Nanobody substitutions against a phage head-tail connector protein

The target is the phage gp6-like head-tail connector protein from Acinetobacter.

Target sequence: MSQFLTLEQVKLNLKVDHDEEDDLILSLIRAAFDAFEQETNRKLYEVGAVIPEDVLNGMIVTDSIIQGAHMLIGHWYKNRESVGTGTELPMATAWLWKKHRWVNT

Starting nanobody, numbered sequentially along the chain: QLQLVESGGGLVQAGGSLRLSCTASGSADFMGWFRQGPGKEREFVASIDWSLGSTYYVDSVKGRFTISRDNAKNTLYLQMNSLKSEDTAVYYCAADVYRRGYWSRHWGKGTRVTVSS

The two are predicted to dock like this:
Amino acid sequence: MSQFLTLEQVKLNLKVDHDEEDDLILSLIRAAFDAFEQETNRKLYEVGAVIPEDVLNGMIVTDSIIQGAHMLIGHWYKNRESVGTGTELPMATAWLWKKHRWVNT
Amino acid sequence: QLQLVESGGGLVQAGGSLRLSCTASGSADFMGWFRQGPGKEREFVASIDWSLGSTYYVDSVKGRFTISRDNAKNTLYLQMNSLKSEDTAVYYCAADVYRRGYWSRHWGKGTRVTVSS
Repeated sequence: MSQFLTLEQVKLNLKVDHDEEDDLILSLIRAAFDAFEQETNRKLYEVGAVIPEDVLNGMIVTDSIIQGAHMLIGHWYKNRESVGTGTELPMATAWLWKKHRWVNT
Repeated sequence: QLQLVESGGGLVQAGGSLRLSCTASGSADFMGWFRQGPGKEREFVASIDWSLGSTYYVDSVKGRFTISRDNAKNTLYLQMNSLKSEDTAVYYCAADVYRRGYWSRHWGKGTRVTVSS
């Protein structure tokens, strides 16, 4: 299905070498891309996907989006007791993502 | 509170190399480099997750710049190779500190890098 990062890619970035937290990490991956879409007002699509013509704010995932997601997942993983659905971003993530913002006209 | 002191800026020929340093007075969760060129807005260059060591770069510097850290000295480095005139900017060290549910954001005063052709 639509998957912008794999569990294995994230586990490598987190330096996790076991499977005991796989469900947690999968939930953080979903949350990171939800945060991207909320922060930017974009609908995100995988490389090679066809964006429906009636989705004006669609875009294909880029490396800057992926790098921002990794930073955010790393932050949440280290601070597992942090606030639930907060959209507070690390500074570098905010800079990487702000250029993708969609302003409705 | 948290203080960031940059060094290593200077004048360098295109194609040359330069290494920036930033010493922090305390701990941070992320540290990184931003830059502001003449007449431009400040932009992200590179960042490192201090505890994990994972690194992140803006596309325009990938393969040319390397961010690294020395945990024992609380020092952040940026190795800049294959420098181009468009890399001319004031480079700012930045730190993110996460405490009790909020970010505390810190900037150094900057160090100037000039790349001449």

Every structure here, and every gain, loss or lack of change, is computed rather than measured.

1. What does Leu52Gly/Ser54Thr/Tyr102Ser do to the starting nanobody? Leu52 rests against target Lys78 and makes a backbone hydrogen bond to Lys15, Ser54 bonds to the backbone of target Asn13, and Tyr102 grazes target Glu88. The trio is predicted to weaken binding greatly, so the start remains the incumbent, the best design so far. No reliable pose emerges, though glycine may cost both packing and loop stiffness.

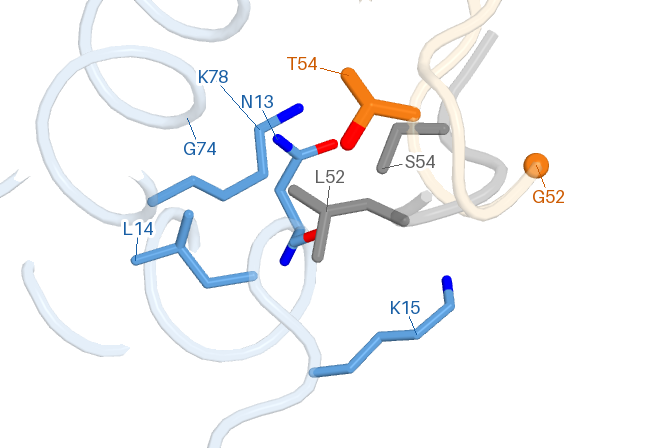
Leu52Gly/Ser54Thr is laid onto the earlier pose, with old side chains gray, new ones orange, and target residues including Asn13, Lys15 and Lys78 blue. Here and below, any dashes link polar atoms that lie close in one sampled model; only those that persist from model to model count as bonds in the text.

2. How does Asp49Tyr/Asp96Glu/Trp103Val fare? Asp49 forms a salt bridge with target Lys78, Asp96 hydrogen-bonds to the backbone of target Met91, and Trp103 lies against target His75, Glu88, Leu89 and Pro90. This variant is less likely to bind, by the model, and is dropped. Its placement is uncertain, but removing a charge partner or shrinking a broad ring could each contribute.

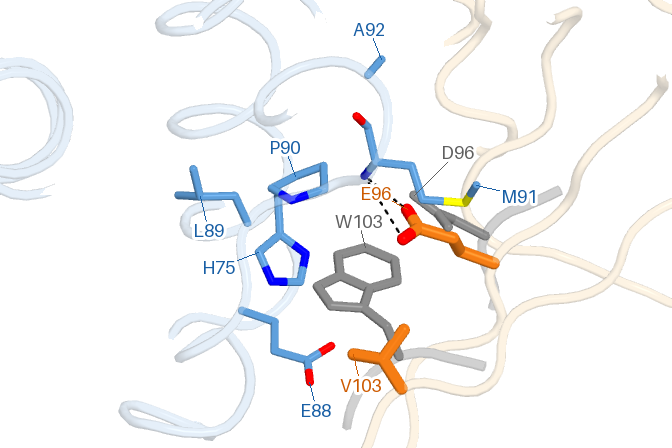
Trp103Val and Asp96Glu are shown with target His75 and Glu88 through Ala92.

3. What follows from Ser54Thr/Tyr98Trp? Ser54 bonds to the backbone of target Asn13, while Tyr98 contacts target His75 and Asn79. The pair is predicted to strengthen binding and becomes the incumbent. Thr54 trades the hydrogen bond for packing against Asn13, and Trp98 spans target His75 and Glu88. The larger ring may cover this patch better, although the step does not separate the two substitutions.

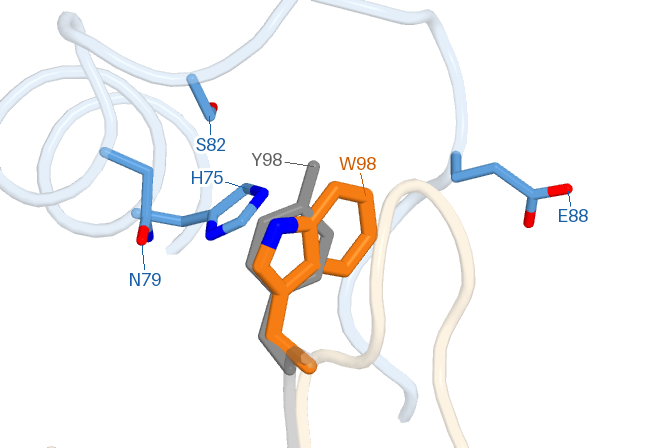
Tyr98Trp is shown with target His75, Asn79, Ser82 and Glu88.

4. Where does Phe30Pro/Tyr56Phe lead? Phe30 sits against target Met71, His75 and Pro90, and Tyr56 hydrogen-bonds to target Asn13 while lying on Gln67, His70 and Met71. The combination is predicted to be highly deleterious, and the incumbent stays. The model finds no dependable arrangement. Proline removes a ring and may distort the loop, while phenylalanine lacks the bonding hydroxyl, so either could be responsible.

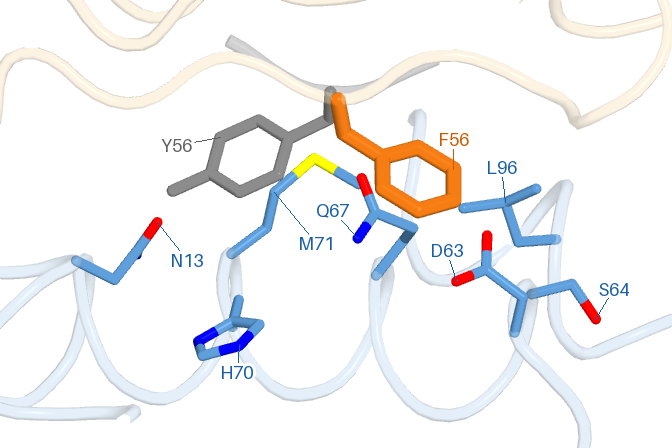
Tyr56Phe is laid onto the earlier pose near target Asn13, Gln67, His70 and Met71.

5. What if two tryptophans become aliphatic, in Trp98Leu/Trp103Val? Both touch target His75 and Glu88. In the incumbent, Trp103 also contacts target Leu89 and Pro90 and bonds to the backbone of Glu88 and Leu89. Binding is predicted to weaken sharply, so both tryptophans stay. The new contacts cannot be trusted, but smaller branched side chains would probably cover less surface, and they cannot donate hydrogen bonds.

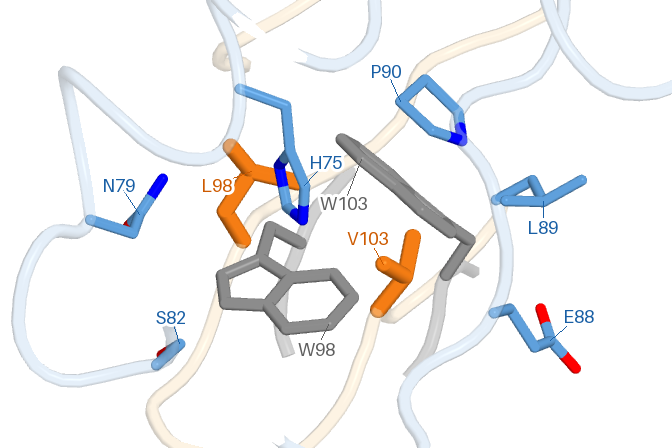
Trp98Leu/Trp103Val is shown with target His75, Glu88, Leu89 and Pro90.

6. What does Leu52Tyr do alone? The leucine leans on target Lys78, with a backbone hydrogen bond to Lys15. The substitution is predicted to be damaging and is not kept. Tyr52 retains both interactions and adds packing against target Leu14 and Gly74. These contacts do not explain the loss, and they show that touching more residues need not improve a design.

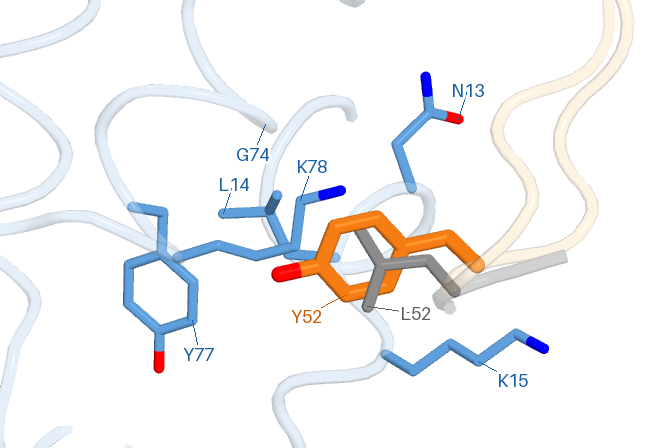
Leu52Tyr is shown among target Leu14, Lys15, Gly74 and Lys78.

7. What happens when Asp49Trp/Asp96Asn removes two negative charges? Asp49 pairs with target Lys78, and Asp96 both touches target Met91 and bonds to its backbone. By the model, the variant is far less likely to bind, leaving the incumbent in place. With no credible pose, lost charge, added bulk and altered hydrogen bonding all remain possible causes.

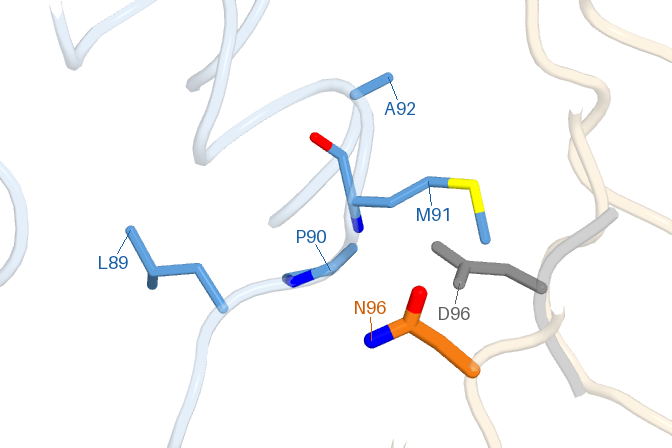
Asp96Asn is shown beside target Leu89 through Ala92.

8. How does the model judge Leu52Ile/Tyr56Arg/Gly101Ser? Leu52 meets target Lys15 and Lys78, Tyr56 links target Asn13 with Gln67, His70 and Met71, and Gly101 only brushes target Glu88. The set is predicted to be severely damaging and is discarded. The binder has no clear placement. A flexible, charged arginine may be a poor replacement for a flat ring, though its effect is not isolated.

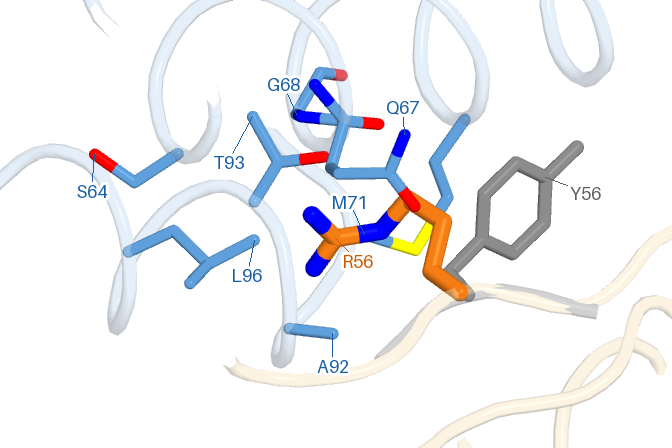
Tyr56Arg is laid onto the earlier pose near target Gln67, Met71 and Leu96.

9. What comes of Asp49Trp/Leu52Gln/Trp103Arg? Asp49 and Leu52 both engage target Lys78, and Trp103 covers target His75 and the loop from Glu88 to Pro90. Predicted binding weakens greatly, and the incumbent holds. One might imagine arginine pairing with Glu88, but no reliable structure supports that. Giving up a salt bridge and aromatic packing together is a plausible cause.

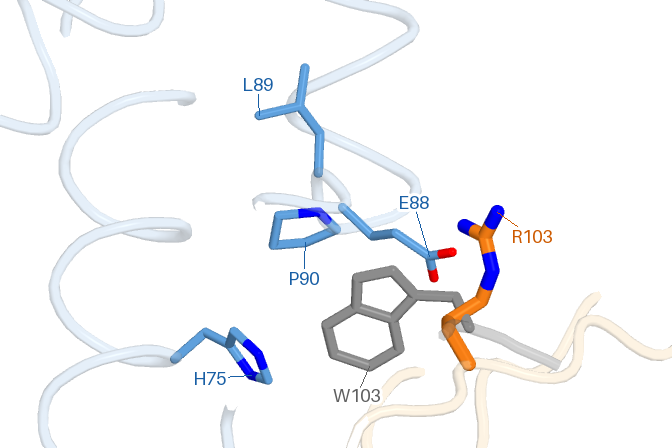
Trp103Arg is shown with target His75, Glu88, Leu89 and Pro90.

10. What does an added methyl group do in Gly101Ala? The glycine makes only glancing contact with target Glu88. The substitution is predicted to be neutral, and the incumbent keeps glycine. Ala101 still just skims Glu88, while binder Trp98 gains contact with target Val83. Position 101 seems too peripheral for so small a change to matter.

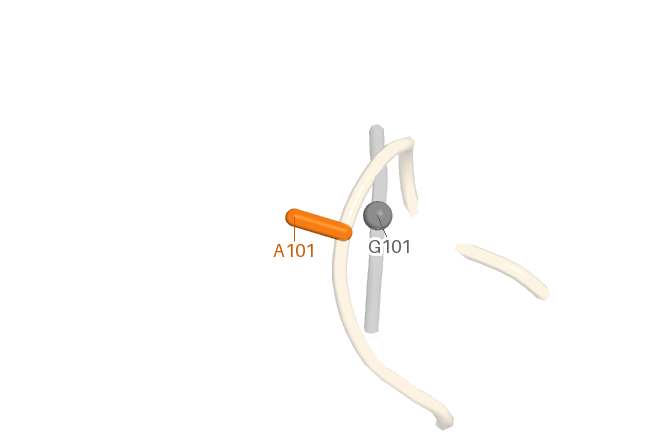
Gly101Ala is shown with no target residue close enough to be drawn.

11. What is the effect of Asp29Ser/Asp49Ser? Asp29 scarcely reaches target Lys78, whereas Asp49 forms a salt bridge with it. The pair is predicted to be strongly deleterious and is set aside. No trustworthy pose results, but removing both nearby carboxylates probably leaves the lysine without a charge partner.

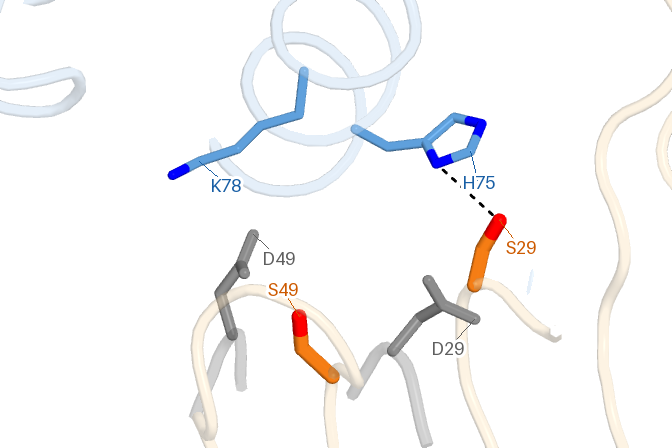
Asp29Ser/Asp49Ser is shown with target His75 and Lys78.

12. How about Phe30Tyr/Asp49Gly? Phe30 contacts target Met71, His75 and Pro90, and Asp49 offsets the charge of target Lys78. The model makes this variant much less likely to bind, so nothing carries forward. Its geometry is unresolved. Every variant that replaces Asp49 has lost ground, which casts suspicion on that change, though it has always come with others.

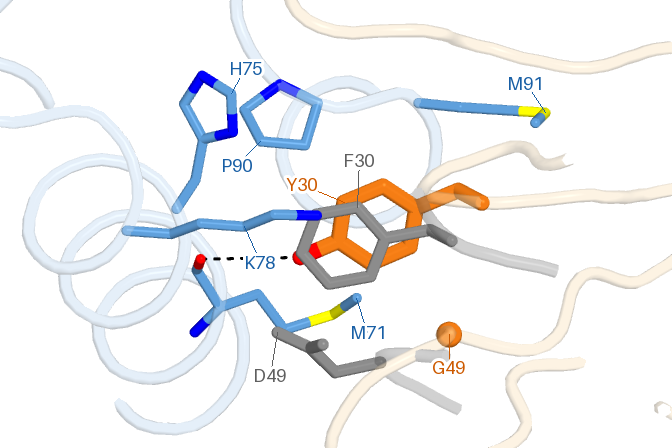
Phe30Tyr/Asp49Gly is shown with target Met71, His75, Lys78 and Pro90.

13. What happens when Arg105Tyr exchanges a charge for a ring? Arg105 hydrogen-bonds to the backbone of target Leu89 and rests on Met91. The substitution is predicted to be beneficial, giving a new incumbent. Tyr105 preserves both interactions and adds target Pro90 and Trp95. Elsewhere, binder Phe34 gains packing with target Ala92, and binder Tyr56 with target Asn13. Tyrosine probably suits this nonpolar patch because it offers a broad surface while still allowing a hydrogen bond.

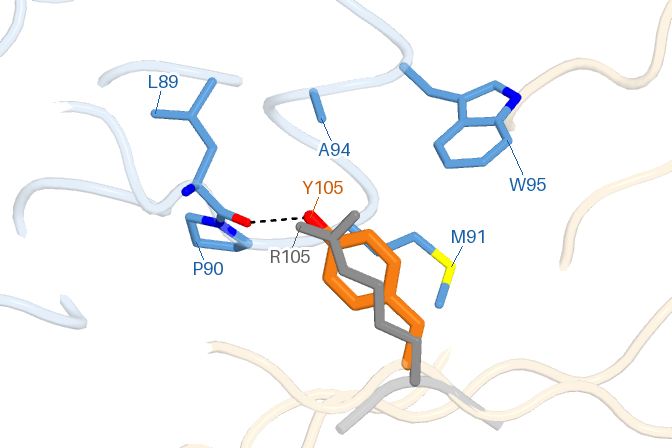
Arg105Tyr is shown with target Leu89, Pro90, Met91 and Trp95.

14. How does Tyr56Asn compare? The tyrosine bonds to target Asn13 and lies against Asn13, Gln67, His70 and Met71. This single change is predicted to weaken binding drastically, so tyrosine stays. Asn56 reaches only Gln67 and Met71, although binder Phe30 regains contact with target His75. Asparagine can form hydrogen bonds, but it appears too short to bridge this site.

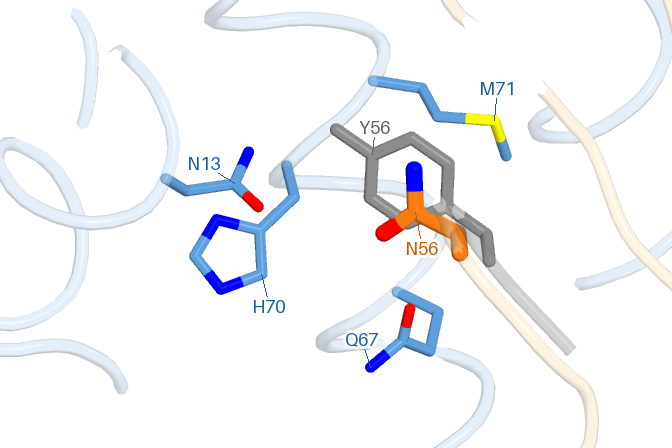
Tyr56Asn is shown with target Asn13, Gln67, His70 and Met71.

15. What does extra bulk do in Gly53Tyr/Ala95Phe/Gly101His? These small residues lightly touch target Lys15, Met91 and Glu88, respectively. The set is predicted to be deleterious, and the incumbent stands. All three contacts remain marginal, while binder Thr54 gains a bond to the backbone of target Asn13. The contacts offer no clear explanation, though the larger residues might strain the binder.

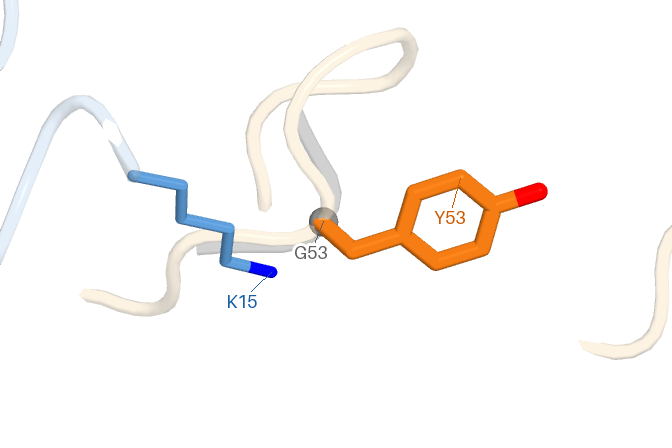
Gly53Tyr is shown beside target Lys15.

16. What results from Phe30Tyr/Leu52Arg/Thr54Ser? In the incumbent, Phe30 touches target Met71 and Pro90, Leu52 meets target Lys15 and Lys78, and Thr54 rests on target Asn13. The trio is predicted to be advantageous and becomes the incumbent. Tyr30, Arg52 and Ser54 gain hydrogen bonds to the target backbone at Met71, Leu14 and Asn13, respectively, and Arg52 lies along Leu14 and Lys15. Target Lys78 switches its salt bridge from binder Asp49 to Asp29, and binder Trp98 picks up target Asn79. The added bonds may explain the gain, but no single substitution can claim it.

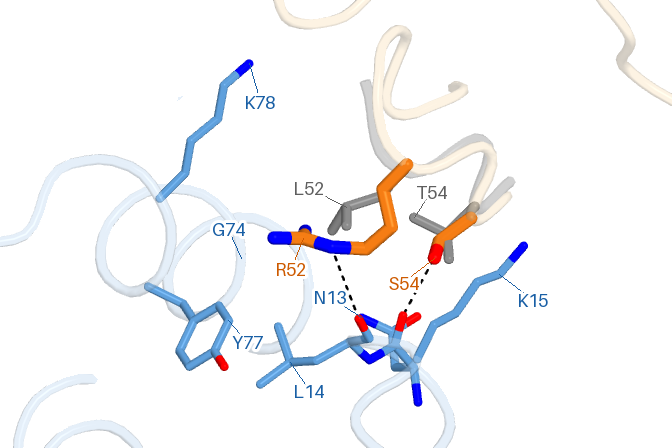
Leu52Arg/Thr54Ser is shown with target Asn13, Leu14, Lys15 and Lys78.

17. What does Ser54Thr/Trp98Tyr do in this setting? Ser54 bonds to the backbone of target Asn13, and Trp98 covers target His75, Asn79 and Glu88. The variant is far less likely to bind, by the model, and is not adopted. Thr54 keeps the bond and adds packing, whereas Tyr98 loses Glu88. Since Ser54Thr also accompanies the gain in step 3, the smaller ring is the likelier cause, though neither change is tested alone.

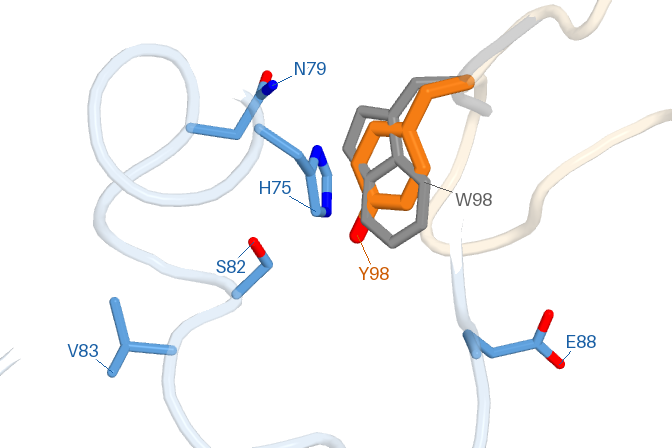
Trp98Tyr is shown with target His75, Asn79 and Glu88.

The best design overall comes from step 16. It differs from the start by Phe30Tyr/Leu52Arg/Tyr98Trp/Arg105Tyr and is far more likely to bind, by the model, with a confidently predicted interface.

Its sequence: QLQLVESGGGLVQAGGSLRLSCTASGSADYMGWFRQGPGKEREFVASIDWSRGSTYYVDSVKGRFTISRDNAKNTLYLQMNSLKSEDTAVYYCAADVWRRGYWSYHWGKGTRVTVSS

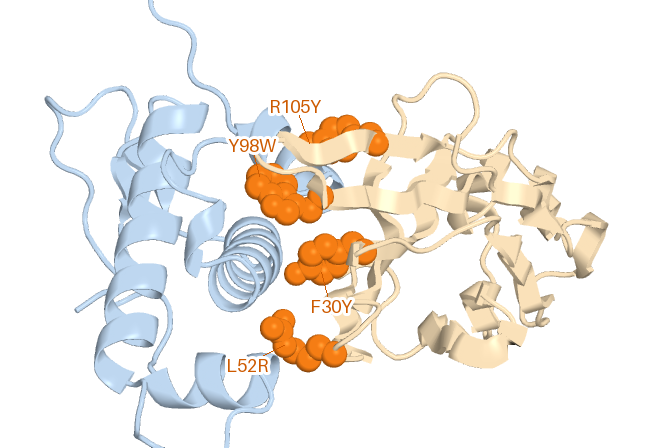
The final complex shows the target in pale blue and the binder in pale orange, with side chains that differ from the start as orange spheres.

What, then, does this target want from a binder? The predictions favor broad aromatic side chains over target His75 and the stretch from Glu88 to Trp95: tryptophans at binder positions 98 and 103, and tyrosine at 105. Binder Phe34, Phe44 and Trp107, never varied here, complete the cover of target Met91, Ala92, Trp95 and Leu96. At binder position 56, they favor tyrosine, which reaches from target Met71 to Asn13.

Around these rings, the favored design bonds to the target backbone through binder Tyr30, Arg52, Ser54 and Asp96, and keeps Asp29 and Asp49, each of which pairs with target Lys78 in some model. The predictions argue against shrinking the central aromatics, removing those acids, placing tyrosine at 52, or loading the marginal positions 53, 95 and 101 with bulky residues together.